Client: A tyrosine on a helix is the lone aromatic residue at this site on the target, a transcription activator effector-binding protein from Bacillota. How does a nanobody fit there?

The target sequence: MIESGKEFIMENVLSLRKKMTQKELDNQLEKIGEFLQNNGATQAGPIVTVTFGIETKEREPLLDMEILVPMDKELELSGDYVFKPLFRITNAVYARHKGNPADLQRTYNEMILFIQENNLQQITVGYNVLINEPMPGLTLDDMIIDVYIGINPNIL

The starting nanobody: QVQLVESGGGSVQAGGSLRLSCAASGYTSKDNPMAWFRQAPGKGDERVAVIYPAIGITNYADSVKGRFTISQDNAKNTVYLQMNSLKPEDTALYYCASISWTYLGFIIINWGQGTQVTVSS

Predicted structure:
Amino acid sequence: MIESGKEFIMENVLSLRKKMTQKELDNQLEKIGEFLQNNGATQAGPIVTVTFGIETKEREPLLDMEILVPMDKELELSGDYVFKPLFRITNAVYARHKGNPADLQRTYNEMILFIQENNLQQITVGYNVLINEPMPGLTLDDMIIDVYIGINPNIL
Amino acid sequence: QVQLVESGGGSVQAGGSLRLSCAASGYTSKDNPMAWFRQAPGKGDERVAVIYPAIGITNYADSVKGRFTISQDNAKNTVYLQMNSLKPEDTALYYCASISWTYLGFIIINWGQGTQVTVSS
């Protein structure tokens, strides 16, 4: 089911935005988890992942991506980590993807068609809200990812 | 893992035509979009055309609209770029790309090695 006019909000967010390879991404997720634990904080909700663009440097792919991790408290952050007291996606087209993330393009294709059919204007990339995360005993086929795409509001 | 192999490049005089092919092997999905890029001497990469095969959507760079056509043959796992009315400024290394997704919902881009197109005046 694809819905419009949806909103997603998180508070006390650790943001890491960086141009990374896949290998760097896996390392960064582990580091974020260790950082939270070492600072007495816990993840307070689903992680959000975003790809803003692709840079090729002589066809070496670097992805401009962001990881957003909601925390149960405010922390003083430094280095590559930026604190966002509020993260909000408003007036979005929404879809829930159930199943292997390798098939996520099918959900995005349905959303693209919905946007086209309703004459909407996409103004953001897709935001992937990882409702459940991979862990021992959970297969990729069991994953649930909520996708939000920001739409230009018709403000009068 | 997706592997992409381009073919069909070569030399042609201005006004001529060429048809590039991009054969995909390994894991592929009909849902995944495919694109053609080019890199001209001394210039950065330019996305030339994109096809979303599952939904029948195509997009083109302004520089090639009306002259280039992207298409797909799902039976052969092959994407084509028909290039008509070629100009010297179309001279570039042309390469294809496909998109897949990680388990974390990030995009992965798979690139081909490219095929050279040279357009002489």

Consultant: All structures and outcomes here are computed, and none is measured. Numbering runs sequentially along each chain, without an antibody scheme. That tyrosine, Y108, lies against binder W101 in CDR3, as do target L104 and Q105. CDR1 and CDR2 meet the same helix, further CDR3 residues reach target L25, D26, T49, T51 and I54, and the framework touches target T56 and R59.

Client: What do L104P and F106Y do in CDR3?

Consultant: This mutant is predicted to be very damaging. Binder P104 keeps the backbone hydrogen bond to target T49 but loses L29. Binder F106 lies among target L25, T49, V50, M65 and I67, whereas Y106 moves to T51 and I54, and the pose shifts. The hydroxyl may suit that greasy patch poorly, or proline may distort the loop.

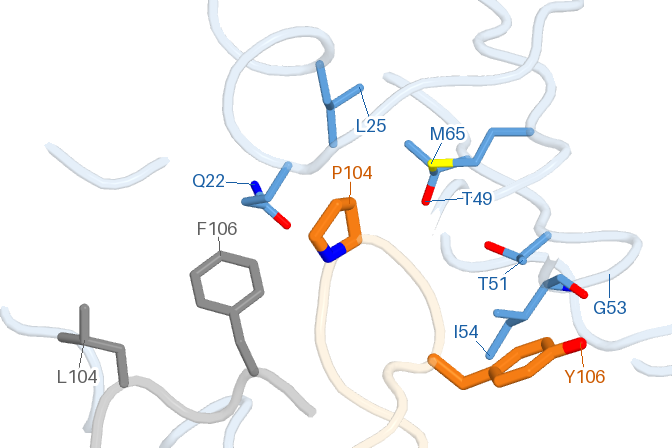
F106Y and L104P near target L25, T49 and I54, with the old binder laid onto the new pose; old side chains are gray, new ones orange and target residues blue. Only one of the repeated predictions is pictured each time, with dashes for its possible hydrogen bonds; the text counts only contacts that most of the models share.

Client: How about W101E with I107V, also in CDR3?

Consultant: They are expected to hurt badly. Binder E101 stays by target Q105 and Y108 but loses the tryptophan's contact with target L104, while the shorter V107 leaves target T51. The pose moves too. Both mutations remove nonpolar surface, a plausible cause.

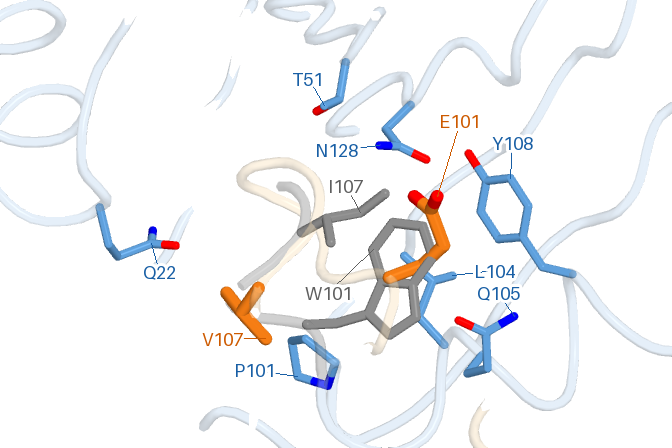
W101E and I107V with target T51, L104, Q105 and Y108.

Client: And D31E in CDR1, together with F106V?

Consultant: The pair is predicted to be tolerated, with no real gain, so the starting sequence remains the working design. Binder E31 keeps target Q105 and R106 and adds a hydrogen bond to N109. V106 loses target V50 and I67 but retains L25, T49 and M65, suggesting that a ring is dispensable here.

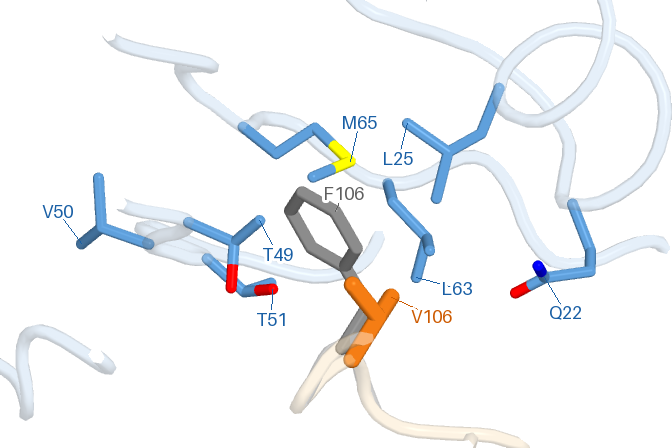
F106V among target L25, T49, V50 and M65.

Client: What happens with N32D and P33A in CDR1?

Consultant: The result is computed to be highly unfavorable. Binder residue 32 only grazes target Q105 in either form, and A33 loses most of the proline's contact with it. Such small contact changes hardly explain the outcome; perhaps the loop needs proline's rigidity or dislikes the added charge.

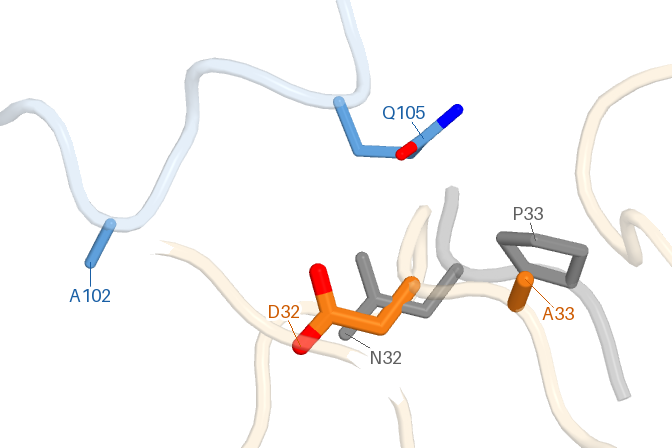
P33A and N32D beside target A102 and Q105.

Client: Suppose I55R in CDR2 accompanies T102L in CDR3?

Consultant: That is predicted to impair binding severely, and no reliable pose emerges. In the working design, binder I55 rests on target N109, I112 and L113, while T102 just brushes Q22 and P101. A charged arginine may fit that largely nonpolar helix face poorly, though the leucine could also contribute.

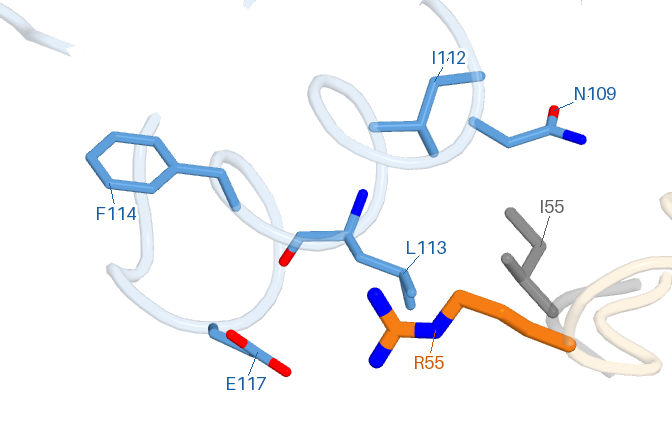
I55R near target N109, I112 and L113, with the mutant laid onto the earlier design's pose.

Client: What about Y27F and N32Y in CDR1?

Consultant: They are expected to hurt greatly, leaving the nanobody without a dependable placement. Binder Y27 scarcely reaches target A102 and D103, and N32 scarcely reaches Q105. The contacts offer little explanation, so these residues may matter through loop shape.

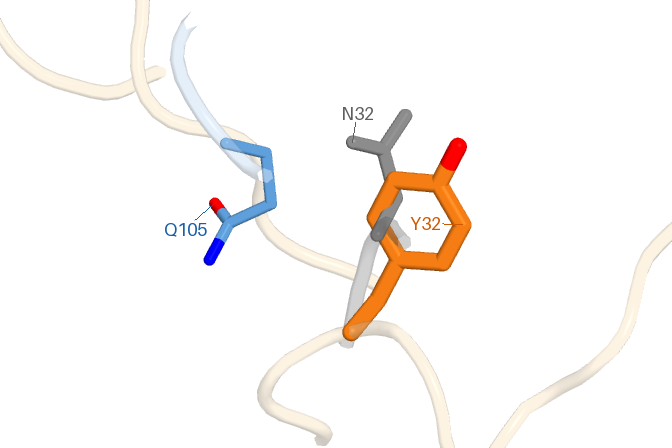
N32Y beside target Q105.

Client: And Y27M paired with I109L in CDR3?

Consultant: This mutant is computed to be strongly unfavorable, again with no trustworthy pose. Binder I109 normally sits against target I54 on a strand, where leucine's different branching could matter. Losing the marginally contacting Y27 might instead unsettle CDR1; the two effects cannot be separated.

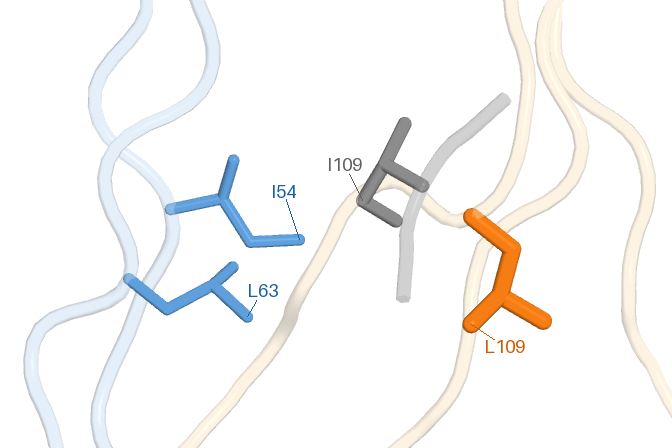
I109L near target I54 and L63, with the mutant laid onto the earlier design's pose.

Client: How do T102N and L104R fare in CDR3?

Consultant: They are predicted to improve binding, and both enter the working design. Binder R104 gives up the leucine's packing on target L25 but forms a salt bridge with D26, keeping L29 and the backbone bond to T49. N102 remains peripheral. Arginine plausibly suits this spot because its long stem can cover nonpolar surface while its tip reaches the acid, although neither mutation is tested alone.

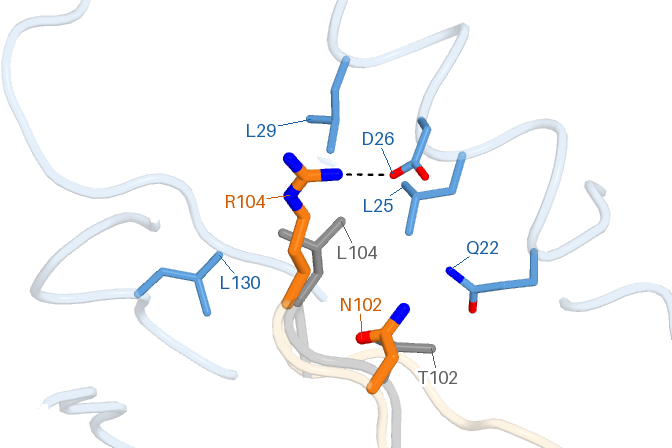
L104R and T102N near target L25, D26 and L29.

Client: From there, what do W101Q and R104L do?

Consultant: They are predicted to be damaging. Binder Q101 still hydrogen-bonds to target Q105 but no longer covers target L104 and Y108. The restored leucine regains target L25 at the expense of the D26 salt bridge. Either loss could account for the decline.

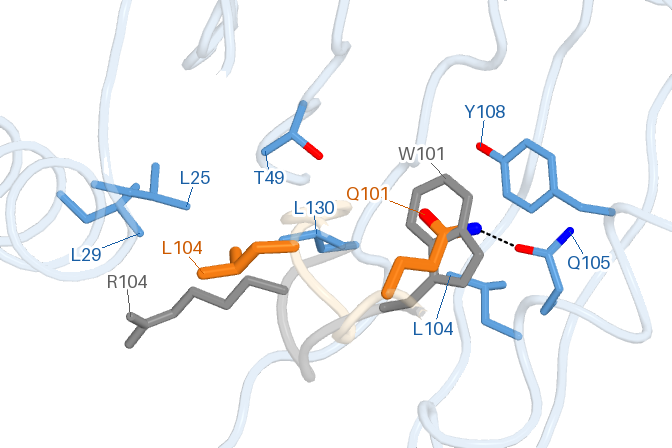
R104L and W101Q with target L25, L29, L104, Q105 and Y108.

Client: What if W101F comes with F106S?

Consultant: That combination is computed to be unfavorable. Binder F101 preserves the packing on target L104, Q105 and Y108, but lacks the indole NH and loses the Q105 hydrogen bond. Small, polar S106 only skims target L25 and M65. Tryptophan may be valuable for supplying both a broad ring and a donor, but the serine clouds that inference.

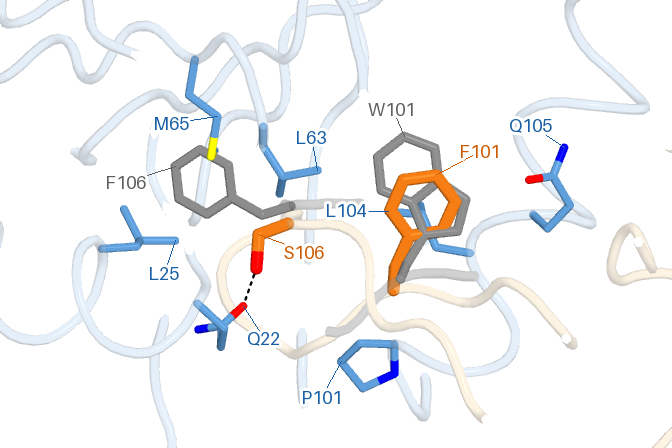
W101F and F106S with target L25, M65, L104 and Q105.

Client: And R104P with I109Y?

Consultant: They are expected to hurt severely, and the model finds no convincing pose. Proline cannot make binder R104's salt bridge to target D26, and it restricts the backbone. Tyrosine may also be too bulky where binder I109 meets target I54 and P61.

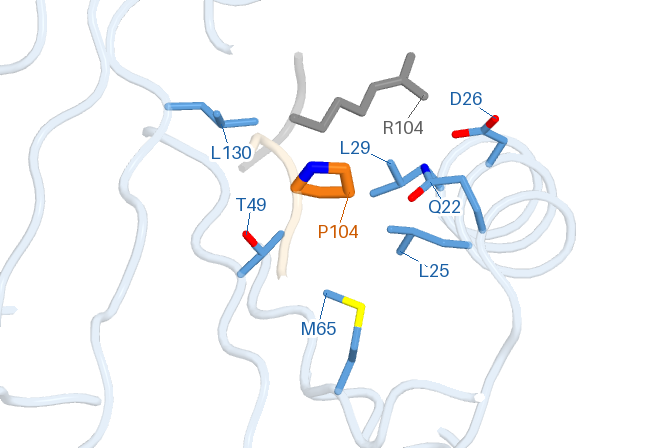
R104P near target L25, D26, L29 and T49.

Client: How does Y52H in CDR2 combine with F106Y?

Consultant: The mutant is predicted to be highly damaging. Binder H52 loses the tyrosine's hold on target I112, and Y106 abandons target L25, T49, M65 and I67 for L63. Binder I107 and I109 also come off target T51 and I54. Tyrosine at 106 has now left the patch in both settings, hinting that its hydroxyl is hard to accommodate.

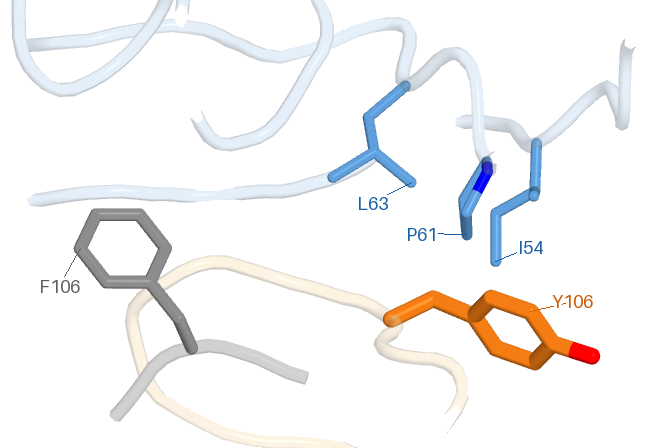
F106Y near target I54, P61 and L63, with the old binder laid onto the new pose.

Client: And Y52F with F106A at those same positions?

Consultant: These are predicted to be tolerated, leaving the working design unchanged. Binder F52 also lacks steady contact with target I112, and A106 retains only M65, while binder R104 and I108 pick up target L25 and Q22. Neither the I112 contact nor bulk at 106 seems essential, perhaps because neighbors compensate.

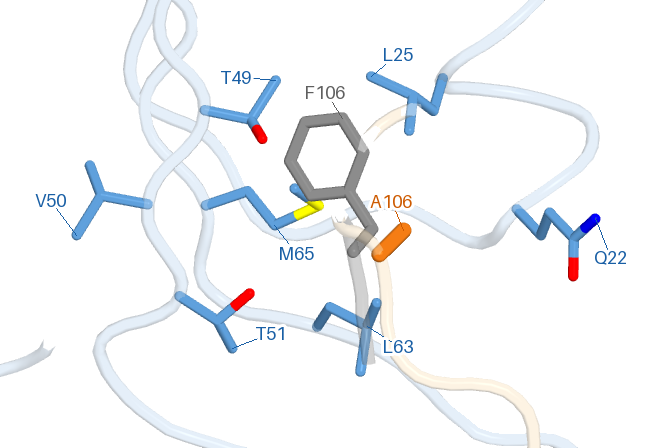
F106A among target L25, T49 and M65.

Client: What about W101I and R104I?

Consultant: They are predicted to impair binding sharply. Binder I101 touches target L104 and Y108 but loses Q105. Binder I104 settles on target L25 and L130, giving up L29 and the D26 salt bridge, and G105 loses its backbone bond to target N128. Nonpolar contact alone seems a poor substitute for these polar interactions.

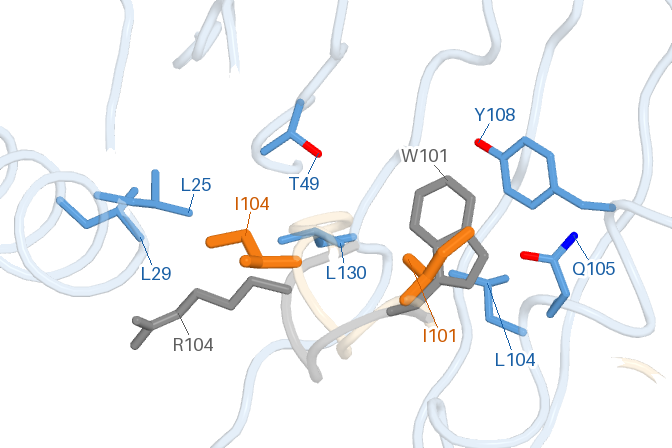
R104I and W101I with target L25, L104, Q105, Y108 and L130.

Client: What do S29N in CDR1 and Y103E in CDR3 do?

Consultant: They are predicted to be advantageous, and both join the working design. Binder residue 29 has no stable target contact either way. E103 trades the tyrosine's contacts with target P101 and P134 for L140. Elsewhere, binder D45 and Y95 gain hydrogen bonds to target T56, and I57 reaches Q116, while R104 loses L29 and its T49 bond. The glutamate makes no salt bridge, so the benefit may come from this wider resettling.

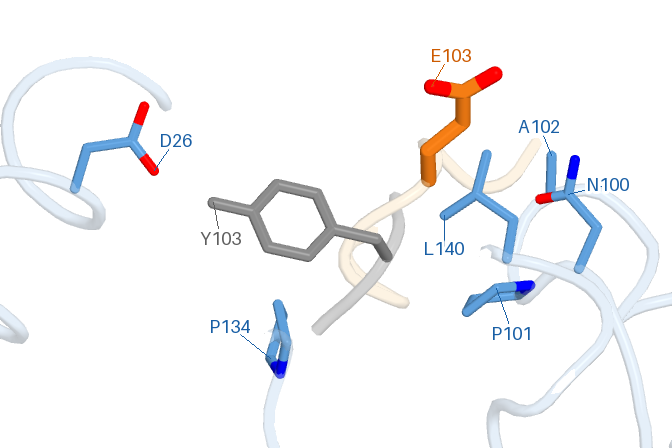
Y103E near target P101, P134 and L140.

Client: Which design comes out best overall?

Consultant: The one carrying S29N, T102N, Y103E and L104R. It is predicted to be far better than the start, with a confidently modelled interface.

Its sequence: QVQLVESGGGSVQAGGSLRLSCAASGYTNKDNPMAWFRQAPGKGDERVAVIYPAIGITNYADSVKGRFTISQDNAKNTVYLQMNSLKPEDTALYYCASISWNERGFIIINWGQGTQVTVSS

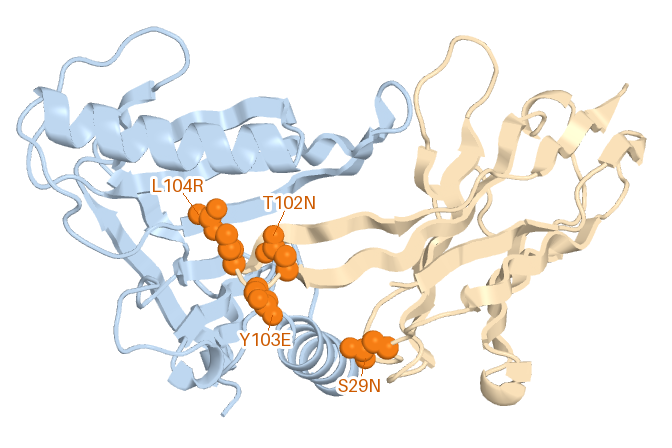
The whole final complex, with the target pale blue, the binder pale orange and side chains that differ from the start as orange spheres.

Client: So what does this target want from a binder?

Consultant: The predictions favor tryptophan at binder 101, covering target L104 and Y108 and hydrogen-bonding to Q105, and arginine at binder 104, pairing with target D26. Along the Y108 helix, they favor an acid at binder 31 near target R106, with binder P33 on Q105 and I55 on I112. Binder I107 and I109 supply branched nonpolar contacts to target T51 and I54, while framework D45 and Y95 hydrogen-bond to T56. Binder 106 accepts nonpolar side chains from alanine to phenylalanine, and 103 needs no ring.

The predictions argue against tyrosine or serine at binder 106, proline at 104, arginine at 55, and replacing W101 or I109. They also favor leaving binder Y27 and N32 alone despite their slight contacts. Since every mutant pairs two mutations, each of these single-position preferences remains an inference.